# Antibody Fv variants against a glyoxalase-family protein

The target was a glyoxalase/fosfomycin resistance/dioxygenase domain-containing protein from Pseudomonadota, or possibly one domain of it. The site comprised a helical surface with adjoining strands and loops.

Target sequence: MRLNSYLVFNGNCKEAFTFYAEVFSGTITGSMTFGDMPKDGAGEEGCGNMDMEACKDKIMHICLDTGNDLLMGSDAMPGQYGKPQGLHVAIQVDSTEEAERLYTALSDGGEIIMPIGETFWANRFAMFSDRFGIPWMINYSRAM

Starting Fv: VH: EVTLKESGPALVKPTQTLTLTCTFSGFSIATNNFRAGWIRQPPGKALEWLANILWNDKKDYNPSLKNRLTISKDTSKNQVVLTMTNMDPVDTATYYCARTRYFAYAVWGQGTMVTVSS VL: DIQMTQSPSSLSASVGDRVTITCLASEDIQILLAWYQQKPGKAPKLLIYAADILKSGVPSRFSGSGSGTDYTLTISSLQPEDFATYYCQQSHTPPWTFGGGTKVEIK

In silico complex, binder last:
Amino acid sequence: MRLNSYLVFNGNCKEAFTFYAEVFSGTITGSMTFGDMPKDGAGEEGCGNMDMEACKDKIMHICLDTGNDLLMGSDAMPGQYGKPQGLHVAIQVDSTEEAERLYTALSDGGEIIMPIGETFWANRFAMFSDRFGIPWMINYSRAM
Amino acid sequence: EVTLKESGPALVKPTQTLTLTCTFSGFSIATNNFRAGWIRQPPGKALEWLANILWNDKKDYNPSLKNRLTISKDTSKNQVVLTMTNMDPVDTATYYCARTRYFAYAVWGQGTMVTVSS
Amino acid sequence: DIQMTQSPSSLSASVGDRVTITCLASEDIQILLAWYQQKPGKAPKLLIYAADILKSGVPSRFSGSGSGTDYTLTISSLQPEDFATYYCQQSHTPPWTFGGGTKVEIK
């Protein structure tokens, strides 16, 4: 058994994952738009009551390999998007430099909950939402 | 406000080593995540990708030129450097440096023309 | 290496025409496809990234589409300043290969 984060977006999943691929130096290993779905009726169901032309280029599923983990995501169906709450994707890092670089890149244009800094459990810790609405934590744990 | 500028010799003799420097302005490569690359274009021909370098020093090279290319960064000078050995007249081209956003070259230098002749 | 086959290699069109340029990848490039415009004596300029996202400041008459191996750049109503050479480029797998270019000329 394995757990992976599945991220949902309000129509900007493609932009978000292209950004994450660069930030995490990862590889997009699979992608499918709603227009790529089988034509036996799934395409219409995939868009709800929206025009297929309006959603055909939206992401039905995308997978990003970051080297050690997978991130997956999709665009929400029209009218089904809810901003993520009560959850964060936690990023474990091994250096102050990596923590600071990731914080600077991901938090740009987002909402800061806890700015990057030292805590009693971590040499560096941060909590924020990025500009795509995804809530992150960055954690560089203390050795002890 | 981010700009890139290529510098290096305009004329190189066959067999010599070419060194090109890309200087970043308005953006610190020491403190930011970035990917930069080099692309060349022979006169009247298509663009040819040469190399990329990332902030974490990961490097990718065009495999047809791999043994001739070296890409590096000098964060103290805010520069990315390309070295190409054993130059030949077929390497005559305009050489561009560029910086990526979202896996695409969003910012380009103006280019520098390098002529290889005896 | 992923080969990028761009077609046509050149075309002649009039102001106001709809222009379509295609780019075919030899392997699935997972929407990591960019389009550039280049005018003579100038550096390339990014128009579209991630197959269909317009770079800020690019006119809305430019659009991209596609997924997998098949990608298209469309100019809905060609303007005088659009006469240039257009390149696609994949950035999924190094080497980050460019298409051969499409020269758009005045008819």
């Amino acid at each position: 058994m394995r757990l992976n984060s599945y991220l949902v977006f309000n129509g900007n999943c493609k932009e978000a994952f292209t950004f994450y691929a660069e930030v995490f130096s990862g590889t997009i290993t699979g992608s499918m738009t709603f227009g790529d779905m089988p034509k036996d009726g799934a395409g219409e169901e995939g868009c709800g009551n929206m025009d297929m032309e309006a959603c055909k280029d939206k992401i039905m599923h995308i997978c990003l390999d970051t080297g050690n983990d997978l991130l997956m995501g999709s665009d929400a169906m029209p009218g089904q998007y809810g901003k993520p709450q009560g959850l964060h994707v936690a990023i474990q890092v091994d250096s102050t430099e990596e923590a600071e670089r990731l914080y600077t890149a991901l938090s740009d244009g987002g909402e800061i909950i806890m700015p990057i800094g030292e805590t009693f459990w971590a040499n560096r810790f941060a909590m924020f939402s990025d500009r795509f609405g995804i809530p992150w934590m960055i954690n560089y744990s203390r050795a002890m | 406000e981010v700009t890139l500028k290529e510098s290096g010799p305009a004329l190189v003799k066959p067999t010599q080593t070419l060194t090109l420097t890309c200087t970043f302005s308005g953006f610190s490569i020491a403190t930011n995540n970035f990917r930069a690359g080099w692309i060349r274009q022979p006169p009247g021909k298509a663009l040819e990708w040469l190399a990329n370098i990332l902030w974490n020093d990961k490097k990718d090279y065009n495999p047809s030129l791999k043994n001739r290319l070296t890409i590096s960064k000098d964060t103290s000078k805010n520069q990315v450097v390309l070295t190409m050995t054993n130059m030949d007249p077929v390497d005559t081209a305009t050489y561009y440096c560029a910086r990526t956003r979202y896996f695409a070259y969003a910012v380009w230098g103006q280019g520098t023309m390098v002529t290889v002749s005896s | 290496d992923i080969q990028m086959t761009q077609s046509p290699s050149s075309l002649s069109a009039s102001v106001g025409d709809r222009v379509t340029i295609t780019c075919l990848a030899s392997e699935d490039i997972q929407i990591l496809l960019a389009w550039y415009q280049q005018k003579p004596g100038k550096a390339p300029k990014l128009l579209i990234y991630a197959a269909d996202i317009l770079k800020s400041g690019v006119p809305s008459r430019f659009s991209g589409s596609g997924s997998g191996t098949d990608y298209t750049l469309t100019i809905s109503s060609l303007q005088p300043e659009d006469f240039a050479t257009y390149y696609c480029q994949q950035s999924h797998t190094p080497p980050w290969t460019f298409g051969g270019g499409t020269k758009v000329e005045i008819k």

All complexes were modelled, and every binding outcome was a prediction rather than a measurement. Residues were numbered sequentially along each chain, not by an antibody scheme. Each design was compared with its parent, the best design up to that point.

## CDR-H3 and the light-chain contacts

Design 1 carried heavy-chain F103Y in CDR-H3. Phe103 had rested against target Ala21 and Glu22, with a backbone hydrogen bond to Glu22. Given this swap, the model expected diminished binding, and the start remained the parent. The variant could not be placed reliably, so any difficulty in accommodating the added hydroxyl was conjecture.

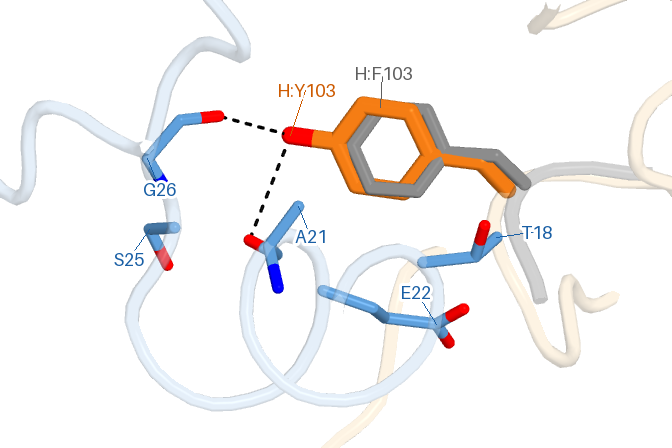
Heavy-chain F103Y, with the old side chain in gray, the new one in orange, and target Thr18, Ala21, Glu22, Ser25 and Gly26 in blue. Dashes in these pictures mark polar contacts in a single prediction; the text follows the consensus of the predictions, so the two can differ.

Design 2 combined heavy-chain R35K with light-chain I53L. Arg35 had grazed target Glu22, while Ile53, in CDR-L2, lay against target Lys14 and Glu15. Predicted engagement faded, and the pair was dropped. Both swaps were conservative, and the modelled complex was too uncertain to implicate either.

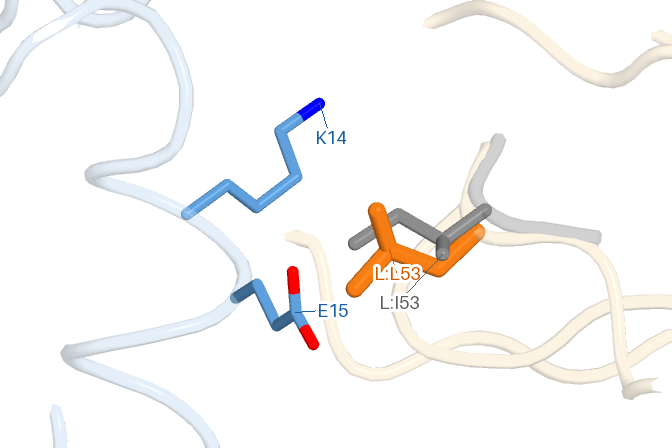
Light-chain I53L beside target Lys14 and Glu15.

Design 3 made light-chain Q30L in CDR-L1. Gln30 had contacted target Ile28 and Gly30 and hydrogen-bonded to the backbone and side chain of target Ser31. In the computation, the swap appeared to compromise binding, and it was not kept. No dependable structure emerged, but a leucine side chain cannot form hydrogen bonds, which may explain the loss.

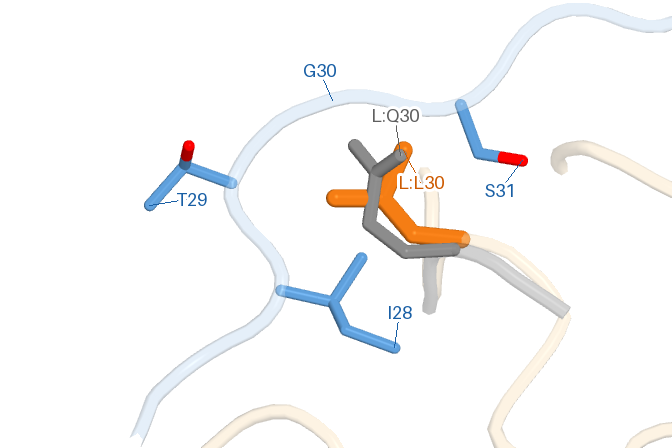
Light-chain Q30L beside target Ile28, Thr29, Gly30 and Ser31.

Design 4 carried light-chain I31Q, replacing an isoleucine that lay against target Lys14. The predicted outcome was a loss of engagement, so the parent stood. The new geometry was uncertain, though a polar amide plausibly made a poorer partner for the lysine's hydrocarbon stem.

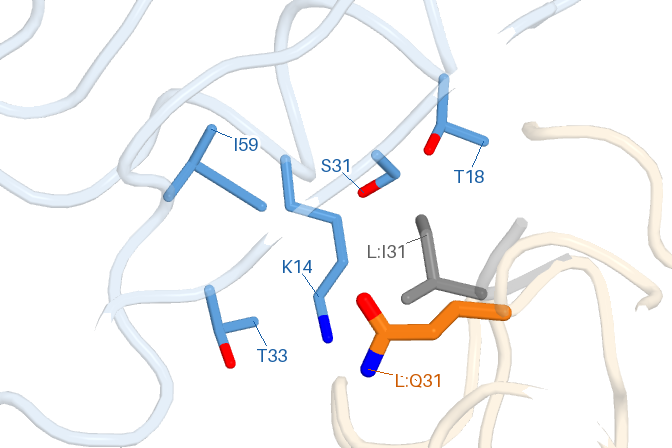
Light-chain I31Q with target Lys14, Thr18, Ser31, Thr33 and Ile59.

Design 5 paired light-chain Y49R and I53W. Framework Tyr49 had brushed target Glu15, and Ile53 had contacted target Lys14 and Glu15. The computed consequence was greatly weakened binding, and neither swap was retained. Added positive charge and bulk near target Lys14 were both possible causes, with no trustworthy structure to distinguish them.

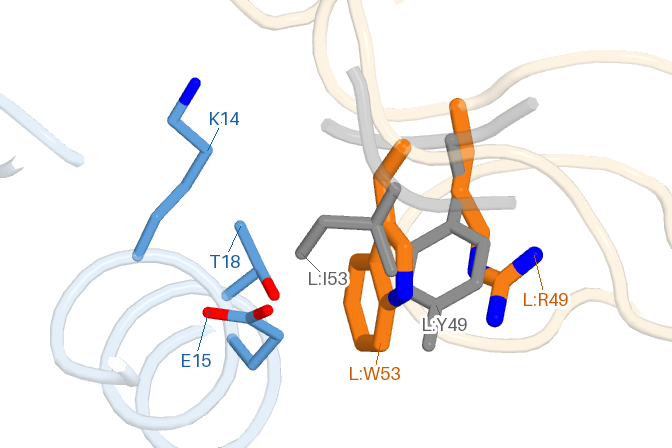
Light-chain Y49R and I53W with target Lys14, Glu15 and Thr18.

## Heavy-chain loops on the helices

Design 6 introduced heavy-chain N33D in CDR-H1, where Asn33 had only skimmed target Val23, Arg101 and Ala105. The model expected essentially unaltered binding, and the parent was kept. Asp33 formed a salt bridge with target Arg101, but heavy-chain Thr100 and Phe103 lost their hydrogen bonds to target Glu22, and heavy-chain Tyr102 lost contact with target Glu15. These changes may have cancelled out.

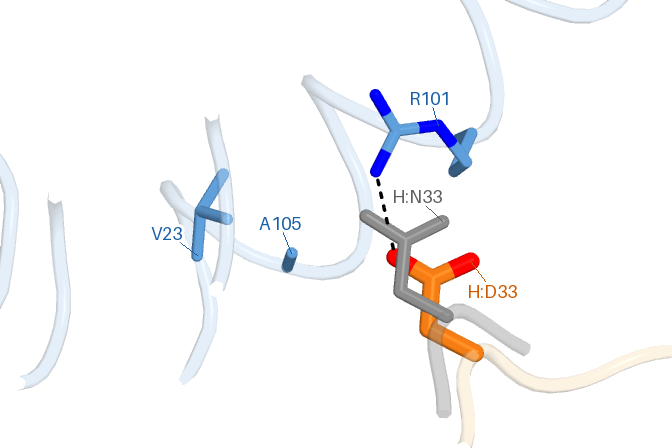
Heavy-chain N33D with target Val23, Arg101 and Ala105.

Design 7 carried heavy-chain F103L, replacing the ring that lay on target Ala21 and Glu22. Predicted engagement intensified greatly, and this design became the parent. Leu103 preserved those contacts and the backbone hydrogen bond to Glu22, and also reached target Thr18. A branched aliphatic side chain probably fitted this helix face better than the rigid ring of phenylalanine or tyrosine.

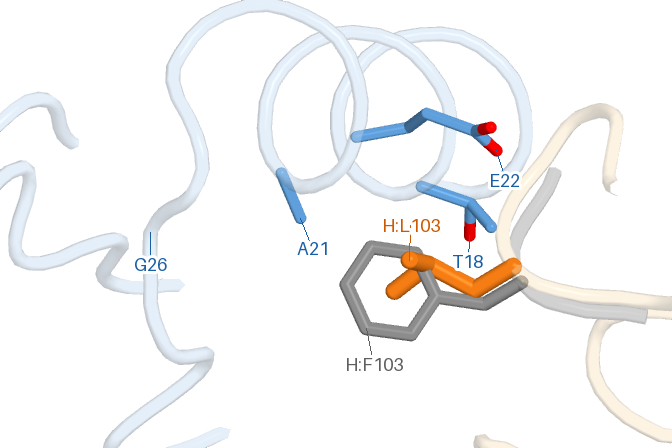
Heavy-chain F103L with target Thr18, Ala21, Glu22 and Gly26.

Design 8 added heavy-chain N33L. In the new parent, Asn33 had hydrogen-bonded to the backbone of target Val23 and contacted target Arg101 and Ala105. The swap appeared to boost modelled binding and was carried forward. Leu33 settled against target Val23 and Ala105, suggesting that this patch preferred a hydrophobic partner to asparagine or aspartate. Heavy-chain Ile29 also gained a backbone hydrogen bond to target Arg101, and heavy-chain Trp55 met target Glu97 and Glu98, although heavy-chain Leu103 lost contact with target Thr18.

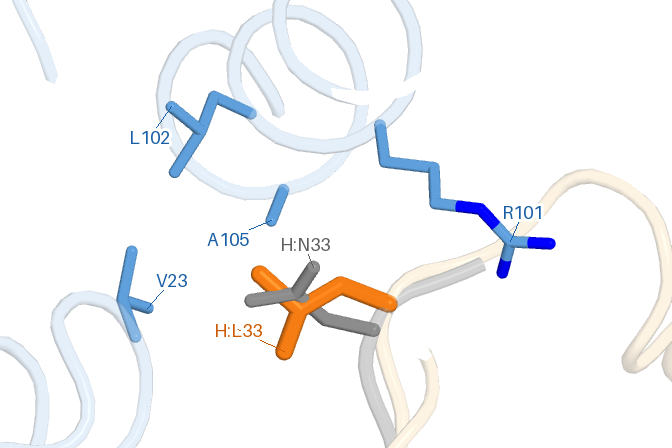
Heavy-chain N33L with target Val23, Arg101, Leu102 and Ala105.

Design 9 combined heavy-chain T31W and T100K. Thr31 had lightly contacted target Arg101, and Thr100 had hydrogen-bonded to target Glu22. The predicted outcome was a loss, and the pair was discarded. Trp31 found no stable partner, and Lys100 only grazed Glu22 despite their opposite charges. Heavy-chain Ile29 and Ala30 lost their backbone hydrogen bonds to target Arg101, while heavy-chain Asn32 gained contacts there. A rearranged CDR-H1 may have contributed, but neither swap was tested alone.

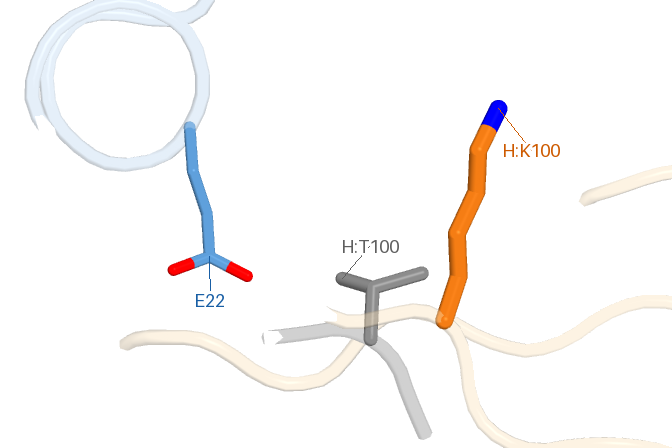
Heavy-chain T100K beside target Glu22.

Design 10 made heavy-chain L103K, where leucine had lain against target Ala21 and Glu22. The computed consequence was preserved binding, and leucine stayed. Lys103 kept these contacts and the backbone bond to Glu22 and added a hydrogen bond to the backbone of target Gly26, while heavy-chain Tyr102 lost its backbone bond to target Glu22. The flexible hydrocarbon stem of lysine probably stood in for leucine.

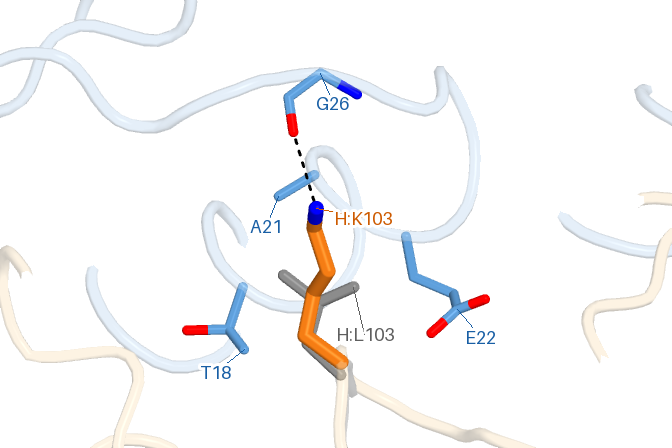
Heavy-chain L103K with target Thr18, Ala21, Glu22 and Gly26.

## Both chains across the strands and helices

Design 11 paired heavy-chain R101E with light-chain I31F. Heavy-chain Arg101 had sat near the like-charged target Arg131, and light-chain Ile31 had contacted target Lys14. Given these swaps, the model expected improved binding, and both entered the parent. Light-chain Phe31 spanned target Lys14, Ile28, Ser31 and Ile62, whereas heavy-chain Glu101 merely brushed target Glu22. Heavy-chain Arg35 gained a salt bridge to target Glu22, heavy-chain Leu103 regained target Thr18, and light-chain Ala50 traded its packing for a backbone hydrogen bond to target Lys14. Broader packing, relief of repulsion or both could have accounted for the gain.

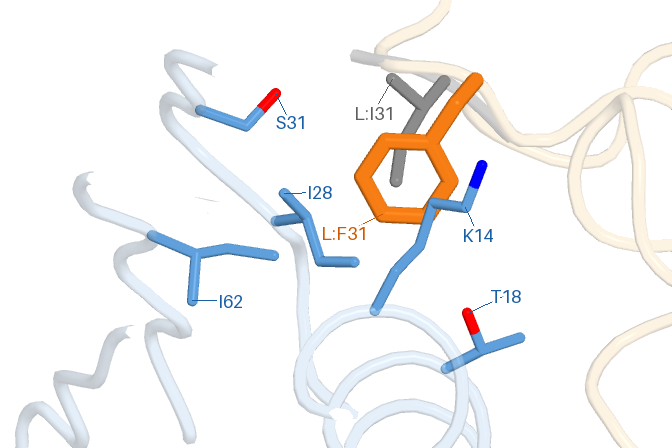
Light-chain I31F with target Lys14, Thr18, Ile28, Ser31 and Ile62.

Design 12 carried heavy-chain I29F, at a residue whose backbone had hydrogen-bonded to target Arg101. Predicted engagement remained steady, and the swap was not adopted. Phe29 kept that bond, consistent with a side chain that mattered little to the interface. Nearby, heavy-chain Thr31 gained a backbone bond to target Thr104, and heavy-chain Asn32 lost its own to target Arg101.

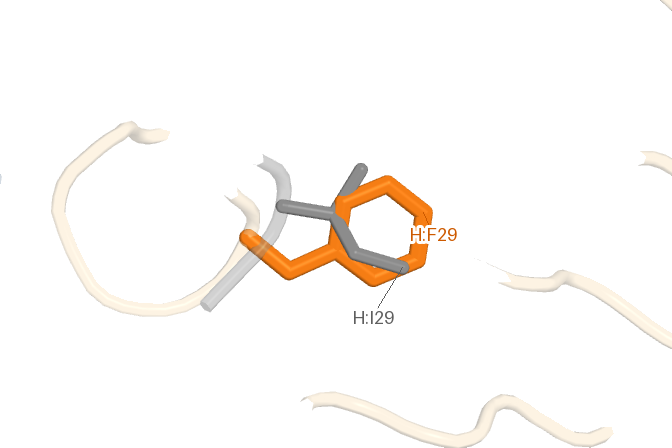
Heavy-chain I29F, with no target residue close enough to be drawn.

Design 13 made light-chain Q30N, shortening the amide side chain that had engaged target Ile28, Gly30 and Ser31. In the computation the swap appeared neutral, and glutamine was retained. Asn30 still contacted Ile28 and hydrogen-bonded to Ser31, and it now bonded to the backbone of Ile28 instead of that of Ser31. Together with Q30L, this suggested that hydrogen bonding mattered more than length here.

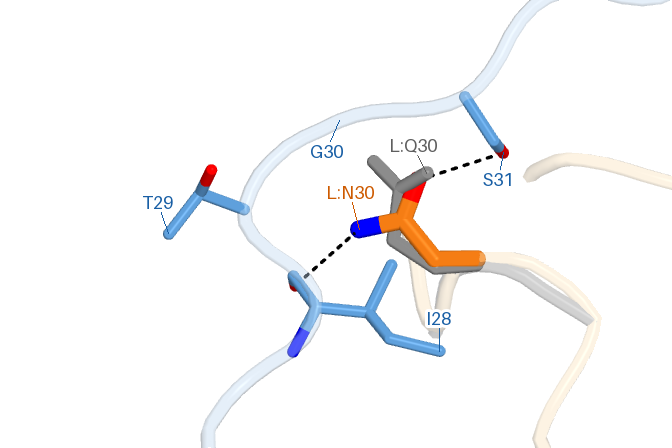
Light-chain Q30N beside target Ile28, Thr29, Gly30 and Ser31.

Design 14 combined heavy-chain L33N and L103G. Leu33 had covered target Val23, Arg101 and Ala105, and Leu103 had covered target Thr18, Ala21 and Glu22. The predicted outcome was a large loss, so both leucines stayed. Asn33 exchanged packing against Val23 for a hydrogen bond to its backbone, and Gly103 kept only the backbone bond to Glu22. Reduced hydrophobic contact was the likely cause, although the share of each swap was unresolved.

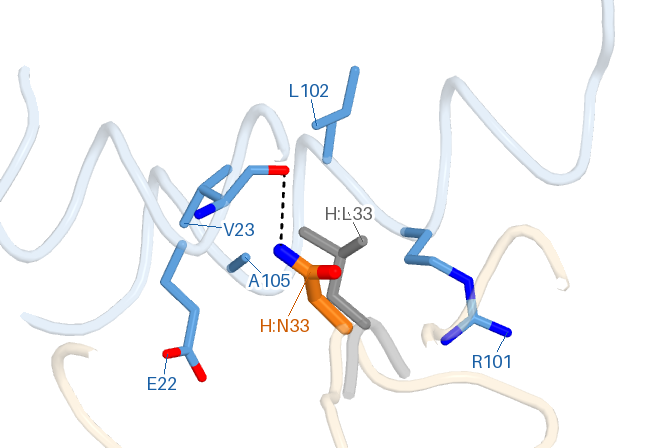
Heavy-chain L33N with target Glu22, Val23, Arg101, Leu102 and Ala105.

Design 15 carried heavy-chain T100V, at the threonine that had hydrogen-bonded to target Glu22. The computed consequence was preserved binding, and the parent stood. Val100 made only marginal contact with Glu22, heavy-chain Arg35 lost its salt bridge to that residue, and heavy-chain Tyr102 lost contact with target Thr18. These interactions seemed dispensable when a side chain of similar shape replaced threonine.

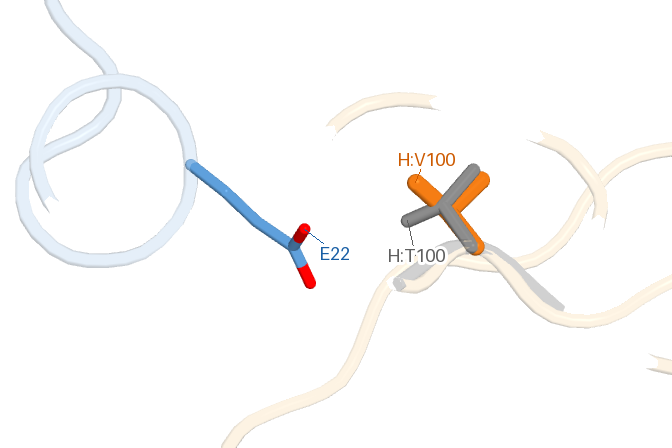
Heavy-chain T100V beside target Glu22.

## The whole interface

Design 11 was the best overall, with far better predicted binding than the start and a confidently modelled interface. It carried heavy-chain N33L, R101E and F103L and light-chain I31F.

Final Fv: VH: EVTLKESGPALVKPTQTLTLTCTFSGFSIATNLFRAGWIRQPPGKALEWLANILWNDKKDYNPSLKNRLTISKDTSKNQVVLTMTNMDPVDTATYYCARTEYLAYAVWGQGTMVTVSS VL: DIQMTQSPSSLSASVGDRVTITCLASEDIQFLLAWYQQKPGKAPKLLIYAADILKSGVPSRFSGSGSGTDYTLTISSLQPEDFATYYCQQSHTPPWTFGGGTKVEIK

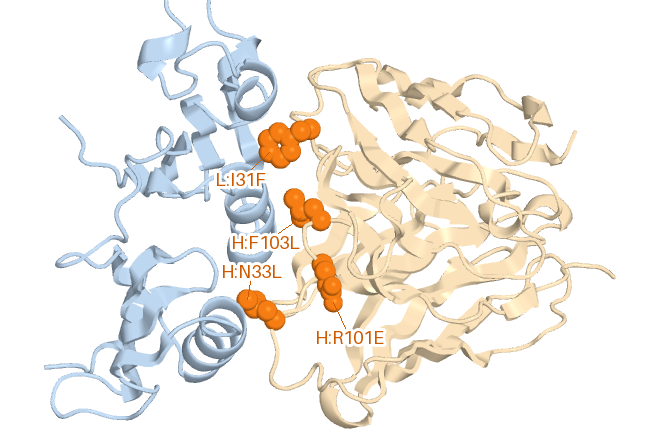
The final complex, with the target in pale blue, the binder in pale orange and the side chains that differ from the start as orange spheres.

The predictions favored aliphatic contact with the target's helices. Heavy-chain position 103 suited leucine, or comparably lysine, against target Ala21 and Glu22, and heavy-chain position 33 suited leucine against target Val23 and Ala105. Around them, heavy-chain Tyr102 lay on target Glu15, Thr18 and Phe19, while heavy-chain Trp55 and the CDR-H1 backbone engaged target Arg101; neither aromatic residue was varied.

On the light chain, the predictions favored an amide at position 30 for hydrogen bonding to target Ser31, and a hydrophobic residue at position 31 beside target Lys14, which also formed a salt bridge with light-chain Asp52. Light-chain Phe31 was favored in combination with replacing the heavy-chain arginine near target Arg131.

The choices to avoid, by these predictions, were aromatic rings at heavy-chain 103, leucine at light-chain 30 and glutamine at light-chain 31. Heavy-chain L33N with L103G, heavy-chain T31W with T100K, and both pairs that replaced light-chain Ile53 were also disfavored, though only as combinations. Overall, predicted gains accompanied better-fitting nonpolar contact, while an added salt bridge or hydrogen bond did not ensure one.